Antibody designs against partner of bursicon

The target, partner of bursicon from Ostreidae: MAKSGVFLTFLGVVVCVQGRLFRTSPETCSTERTEMDITRTLTVTHEGVLKTVDCVARVSVNECEGSCLSTASPNVHTYPDFKKDCKCCKEGRLVSRQIALQECYSNGVVLAGVQPTTSITEPADCDCFPCTN

The starting antibody Fv, numbered sequentially along each chain: VH: DVQLQESGPSLVKPSQTLSLTCSVTGDSVTGAFQSWIRKFPGNRLEYMGYVNYKGNTYYNPSLKSRISITRDTSKNQYYLDLNSVTTEDTATYYCANIINHYWGQGTLVTVSA VL: DIVLTQSPATLSVTPGNSVSLSCRASQSIDNDLHWYQQKSHESPRLLIKAANIRASGIPSRFSGSGSGTDFTLSINSVETEDFGMYFCQQNWNSPRTFGGGTKLEIK

Predicted structure:
Amino acid sequence: MAKSGVFLTFLGVVVCVQGRLFRTSPETCSTERTEMDITRTLTVTHEGVLKTVDCVARVSVNECEGSCLSTASPNVHTYPDFKKDCKCCKEGRLVSRQIALQECYSNGVVLAGVQPTTSITEPADCDCFPCTN
Amino acid sequence: DVQLQESGPSLVKPSQTLSLTCSVTGDSVTGAFQSWIRKFPGNRLEYMGYVNYKGNTYYNPSLKSRISITRDTSKNQYYLDLNSVTTEDTATYYCANIINHYWGQGTLVTVSA
Amino acid sequence: DIVLTQSPATLSVTPGNSVSLSCRASQSIDNDLHWYQQKSHESPRLLIKAANIRASGIPSRFSGSGSGTDFTLSINSVETEDFGMYFCQQNWNSPRTFGGGTKLEIK
């Protein structure tokens, strides 16, 4: 993996090899299951009356997790600052699915028997993209 | 009426832990869904995370290694700990309930040497 | 992350005139778009939830519209108390995100 002669930074894992910039940090960007609370404001019919409700559900979803290789190099135009090429772990393809909302509130009071469904969108995969994108 | 009030230090040194308290008062019982949100200089808002009514947490992935949100339901208090702060963590910090949408007044925390 | 892009960044208006503020989402968020107002030295206040539902106590001159990716906050006959920052916010997907804000200022 190592080739000649380039120093990138002394604060990260940097290997100086003859004139070439090398990345030594592994990229670990992937989907990871996490628990989150989905909240939705909906209009429902409860006991024959339309009501606006705020509903919640705790669900397991994919999110993007991990690190991407970023580089910093000396730049004569910004000396002593470094030119940075940052990549971020971002969502690739998105998918949608239906979930049931578990509790619904109207004016701070839980409404019994009100468990509507809603759609959520989550990443199907994750990749390293420029952080500005 | 529900009222939220943030409290804690206004000045924190780099590499230290920023610790804030949110005190909730009033008649609201819409579940203890309390979140922390920060507003950077330049008016950018970032949703940091929350604790739900069962005590489960969610943290923004950008902060996941540094953030902890806890609660004491007997005192109706909610806590933010943000470890290893830098000057980039200088912001106004708010607590807010995600069901009734009430926010505290915010507390400015400056991180500087 | 779902990016919310607000435009314009600053909007100058004479009291009495009407304005529209835009928020565009980087992906469809159905109607899960919320509008907040923050005046100088005050807490953010919820104006509109779920794209078009006025929060309790919010004057009828405020209204919201849109779905999917394009959302609008309309203020009919702006009053002097309306000047300040306006933010859109989504809870559709993790993490929850805010737009960059629109500053409404007196012309």

All structures here are predicted, and the binding outcomes are computed from them rather than measured.

How does the design with heavy p.Thr30Asp and p.Asn52His compare with the starting template in affinity? It is predicted to fall short. In the template, heavy Thr30 (CDR-H1) grazes target Gly108 and heavy Asn52 (CDR-H2) hydrogen-bonds to target Asp37. The bulkier histidine may disrupt that bond, but the design cannot be placed reliably, and neither swap can be singled out.

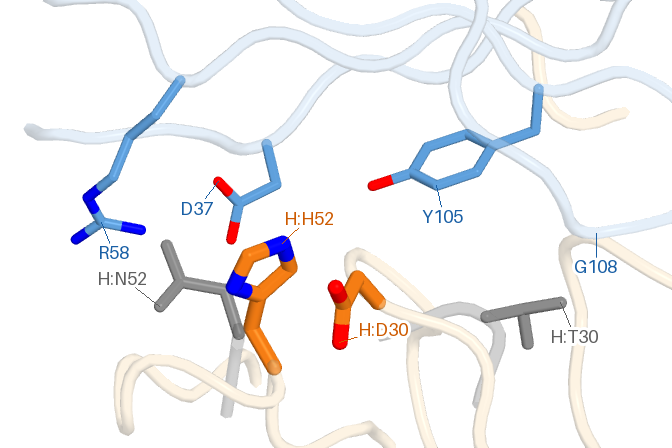
Heavy p.Asn52His and p.Thr30Asp with target Asp37, Arg58, Tyr105 and Gly108, showing old side chains in gray, new in orange and target residues in blue. Only one of the repeated predictions is pictured each time, with dashes for its possible hydrogen bonds; the text follows the consensus of the predictions, so the two can differ.

Would you expect heavy p.Ile98Leu to destabilise the complex? Yes, the complex is likely destabilised. Heavy Ile98 in CDR-H3 only brushes target Thr39, and leucine makes no lasting contact. So small a loss hardly explains the result, though isoleucine's branching near the backbone may help shape the loop.

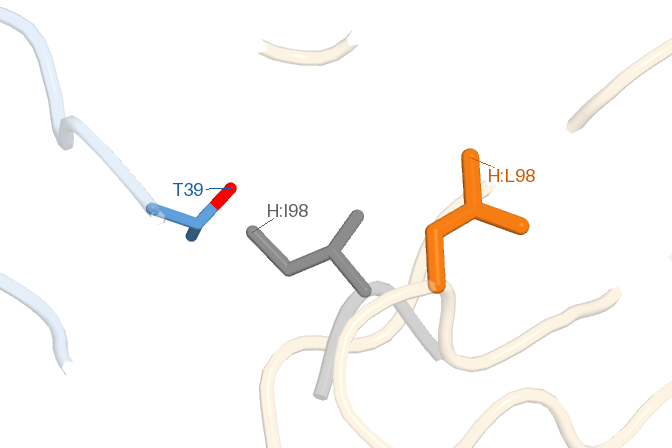
Heavy p.Ile98Leu beside target Thr39.

Does pairing heavy p.Ile99Val with light p.Arg96Lys favour or disfavour binding? It is predicted to do neither, so the template stays. Heavy residue 99 trades packing on target Tyr105 for Val56. In CDR-L3, light Arg96's hydrogen bond to target Thr39 gives way to faint contact with Asp37 and Thr39. The antibody shifts, and gains such as heavy Tyr53 bonding to target Gln102 may offset the losses.

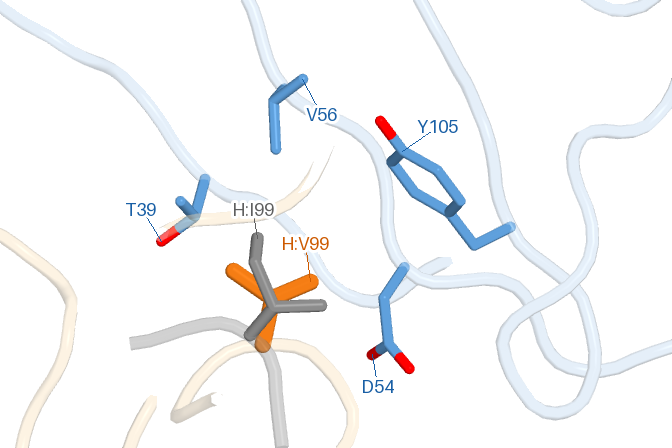
Heavy p.Ile99Val with target Thr39, Asp54, Val56 and Tyr105.

Do heavy p.Ile98Arg and light p.Lys49Tyr leave binding better or worse? Far worse in the prediction, with no dependable pose. Light Lys49, a framework residue, rests against target Thr41 and forms a salt bridge with Asp54, which uncharged tyrosine cannot do. Arginine also brings a long, charged side chain to heavy 98, where even leucine fares poorly. Either swap could be responsible.

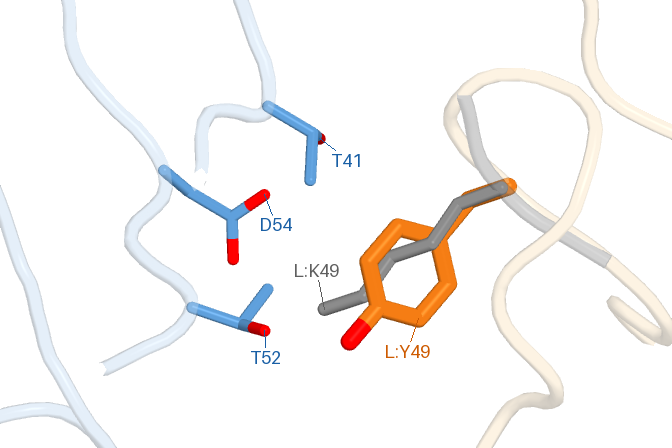
Light p.Lys49Tyr, laid onto the template's pose, with target Thr41, Thr52 and Asp54.

What's heavy p.Ala32Gly likely to do to binding? Likely nothing, and the template is unchanged. Heavy Ala32 in CDR-H1 has no stable target contact, while glycine just reaches target Tyr105. As the pose moves, heavy Phe33 gains target Thr39 and heavy Tyr53 gains Val56 and Gln102, but heavy Tyr50 loses its bond to the target Asp37 backbone. The exchanges appear to balance.

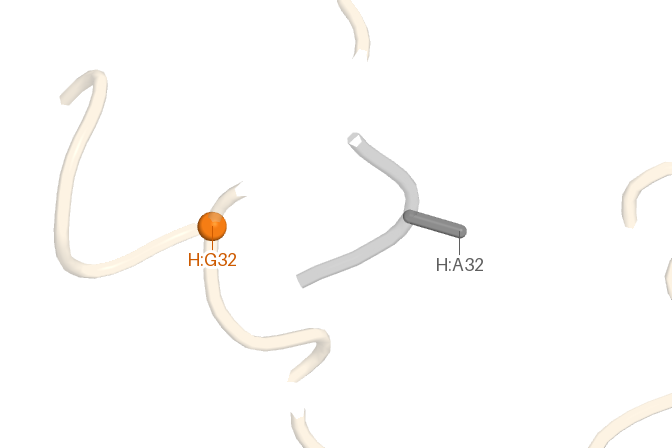
Heavy p.Ala32Gly, with the old binder laid onto the new pose and no target residue close enough to draw.

How does heavy p.Ala32Gly together with light p.Asn93Ser compare with the template? It is predicted to outperform it and becomes the new template. Light residue 93, in CDR-L3, gives up its hydrogen bond to the target Thr121 backbone. In the shifted pose, the backbone of heavy Gly32 bonds to target Tyr105, and heavy Tyr53 bonds to the target Arg58 backbone. Since glycine alone is neutral, the serine seems to matter, perhaps by freeing the antibody to settle differently.

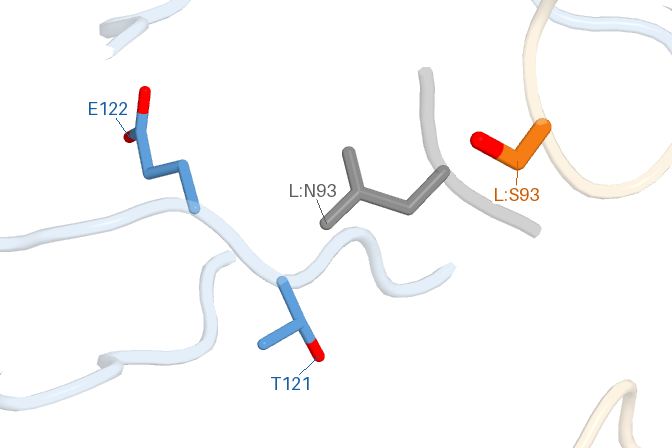
Light p.Asn93Ser with target Thr121 and Glu122.

Would heavy p.Ile99Leu be expected to destabilise the complex? Yes, it is likely less stable. Heavy Ile99 now nestles against target Thr39, Val56 and Tyr105, whereas leucine keeps only Val56. Hydrogen bonds from heavy Gly32 to target Tyr105, and from heavy Tyr53 and Asn56 to target Arg58, also vanish. The two side chains are equally large, so this patch appears sensitive to shape.

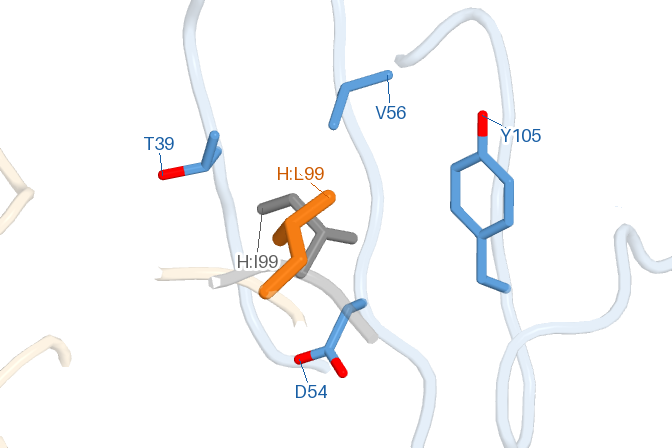
Heavy p.Ile99Leu with target Thr39, Asp54, Val56 and Tyr105.

Does combining heavy p.Gln34Trp with heavy p.Ile99Leu favour or disfavour binding? It is predicted to disfavour it. Neither glutamine nor tryptophan at heavy 34, in CDR-H1, holds a target contact. Leucine only skims target Asp54 and Val56, and heavy Gly32's bond to target Tyr105 is again lost. The leucine may be enough to explain this, and tryptophan does not rescue it.

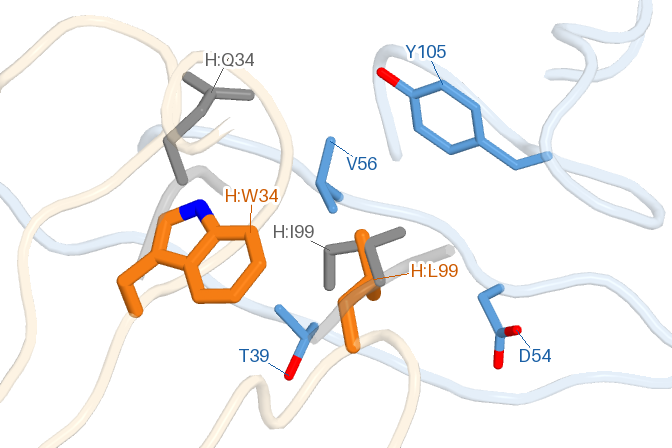
Heavy p.Ile99Leu and p.Gln34Trp with target Thr39, Asp54, Val56 and Tyr105.

Is binding better or worse with heavy p.Phe33Val and p.Asn56Val? Much worse, as modelled, and no trustworthy pose emerges. The ring of heavy Phe33 in CDR-H1 covers target Asp37, Thr39 and Val56, while heavy Asn56 in CDR-H2 lies against target Arg58 and hydrogen-bonds to it. Valine offers neither a broad ring nor a polar group, so both swaps plausibly cost something.

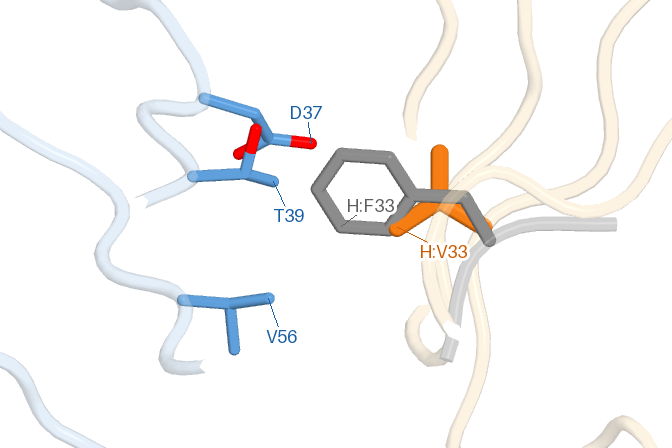
Heavy p.Phe33Val with target Asp37, Thr39 and Val56.

What are heavy p.Asn100His and light p.Arg96Phe likely to do to binding? Likely enhance it, and both enter the template. In CDR-H3, heavy His100 keeps asparagine's contact with target Gly108 and adds Tyr105. Light Phe96 lies against target Asp37, replacing arginine's hydrogen bond to Thr39. The backbones of light Asn91 and Trp92 gain bonds to target Thr39 and Arg40, respectively. The rings may seat both loops more snugly, though their contributions cannot be separated.

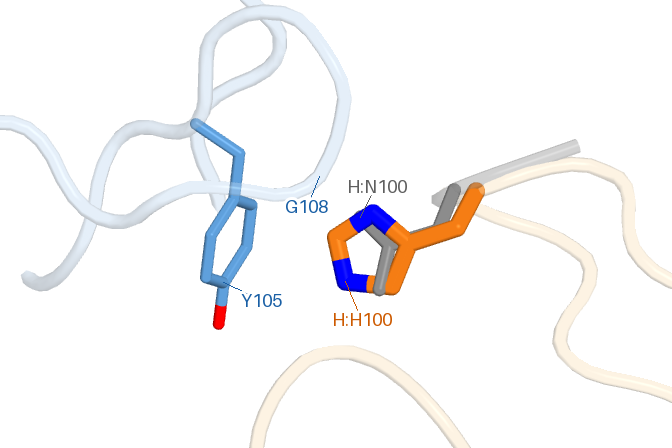
Heavy p.Asn100His with target Tyr105 and Gly108.

How does the design with heavy p.Phe33His and p.Ile99Lys compare in affinity? It is predicted to fall far short of the template, and its placement is uncertain. Heavy Phe33 and Ile99 both press on target Val56, with the former also covering Asp37 and the latter Thr39 and Tyr105. Putting a polar ring and a charge into this hydrophobic cluster probably disrupts it.

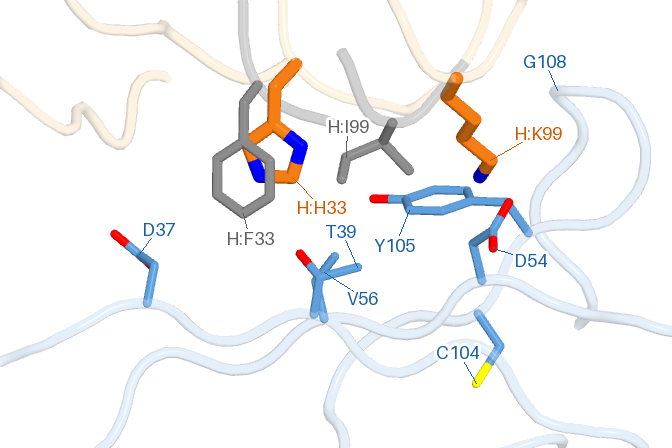
Heavy p.Ile99Lys and p.Phe33His, laid onto the template's pose, with target Asp37, Thr39, Asp54, Val56, Cys104, Tyr105 and Gly108.

Would you expect heavy p.Lys54Met with light p.Phe96Trp to destabilise the complex? Yes, they likely do. Heavy Lys54 in CDR-H2 hydrogen-bonds to target Gln102, whereas methionine merely grazes it and Arg58. Light Trp96 sits on target Thr39 instead of Asp37, and the backbone bonds of light Asn91 and Trp92 disappear. The larger ring may push CDR-L3 away, but the lost lysine bond could matter too.

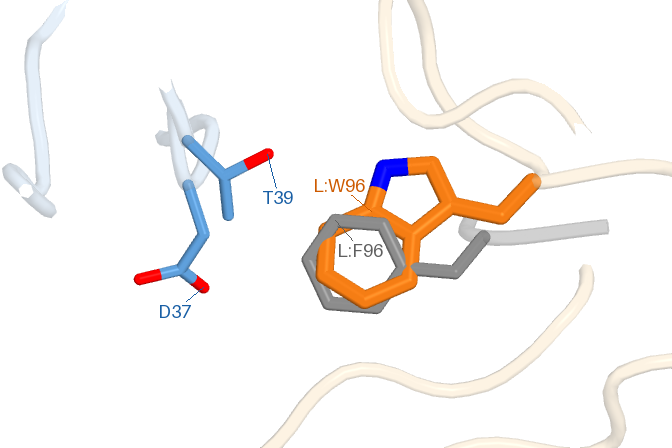
Light p.Phe96Trp with target Asp37 and Thr39.

Does light p.Asp32Glu favour or disfavour binding? It is predicted to favour it, and the swap joins the template. Light Asp32 in CDR-L1 scarcely reaches target Thr39 and Thr41. Glutamate lies along target Thr39, Arg40 and Thr41 and hydrogen-bonds to both the backbone and side chain of Thr41. The charge is unchanged, so the gain probably comes from the extra methylene carrying the carboxylate to this strand.

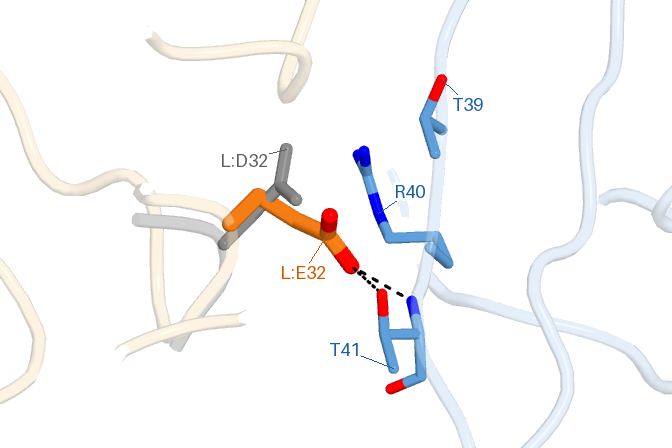
Light p.Asp32Glu with target Thr39, Arg40 and Thr41.

Do light p.Asn31Leu and p.Glu32Tyr leave binding better or worse than the template's? Worse, by prediction. Light residue 31 loses its faint contact with target Thr41. Light Tyr32 keeps target Arg40, Thr41 and the bond to Thr41's backbone, but loses Thr39 and the bond to Thr41's side chain. Tyrosine seems an incomplete substitute for the long carboxylate, although leucine may share the blame.

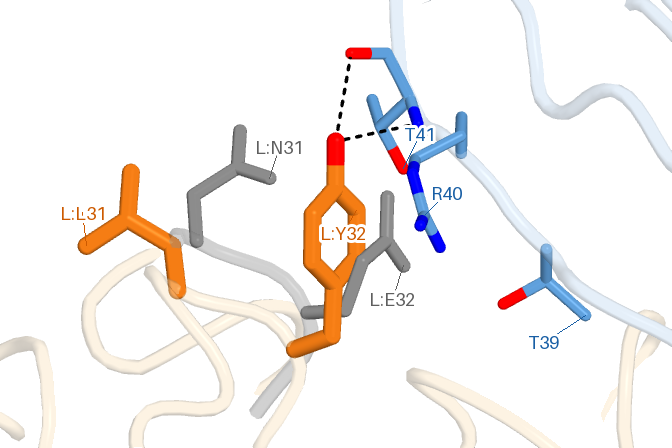
Light p.Glu32Tyr and p.Asn31Leu with target Thr39, Arg40 and Thr41.

What's light p.Trp92Tyr likely to do to binding? Likely nothing, so tryptophan stays. Either ring at this CDR-L3 position rests on target Arg40, and the backbone hydrogen bond to Arg40 survives. Light Glu32 loses its contact with target Thr39 at no evident cost.

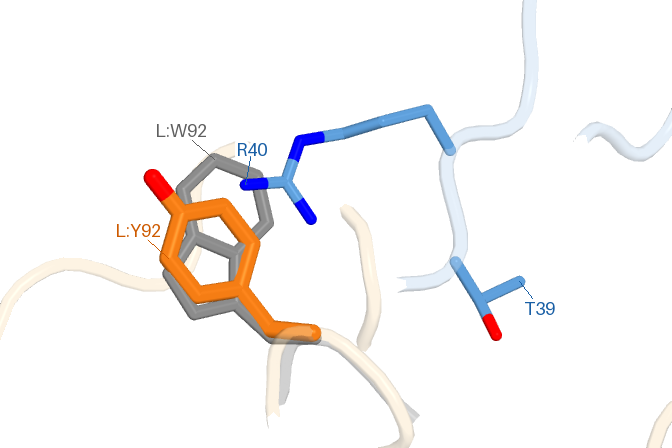
Light p.Trp92Tyr with target Thr39 and Arg40.

The best design carries heavy p.Ala32Gly and p.Asn100His with light p.Asp32Glu, p.Asn93Ser and p.Arg96Phe. It has a confidently modelled interface and is predicted to bind far better than the start.

Its sequence: VH: DVQLQESGPSLVKPSQTLSLTCSVTGDSVTGGFQSWIRKFPGNRLEYMGYVNYKGNTYYNPSLKSRISITRDTSKNQYYLDLNSVTTEDTATYYCANIIHHYWGQGTLVTVSA VL: DIVLTQSPATLSVTPGNSVSLSCRASQSIDNELHWYQQKSHESPRLLIKAANIRASGIPSRFSGSGSGTDFTLSINSVETEDFGMYFCQQNWSSPFTFGGGTKLEIK

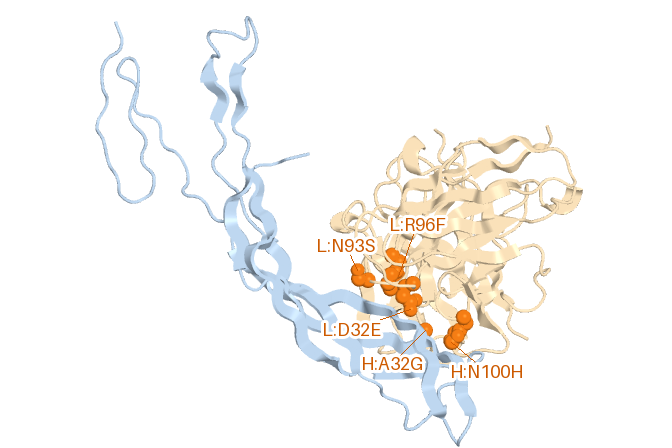
The whole final complex, with the target in pale blue, the binder in pale orange and side chains that differ from the start as orange spheres.

What does this target want from a binder? Along the target strand from Met36 to Thr41, the predictions favour a long carboxylate at light 32, tryptophan or tyrosine at light 92, and close backbone bonding from CDR-L3. Around target Asp37, the best design uses hydrogen bonds from heavy Tyr50 and Asn52 and the ring of light Phe96.

Around target Val56 and Tyr105, the predictions favour hydrophobic heavy Phe33 and Ile99, flanked by heavy Gly32 and His100. Heavy Tyr53 reaches target Arg58 and Gln102, and light Lys49 supplies a positive charge for target Asp54. Gly32 with light Ser93, and His100 with light Phe96, show predicted gains only as pairs, so each pair is best kept together.

The predictions argue against leucine at heavy 98 or 99. With less certainty, because these swaps come in pairs, they also disfavour a small or polar residue at heavy 33, a charge at heavy 98 or 99, tryptophan at light 96 and loss of the lysine at light 49.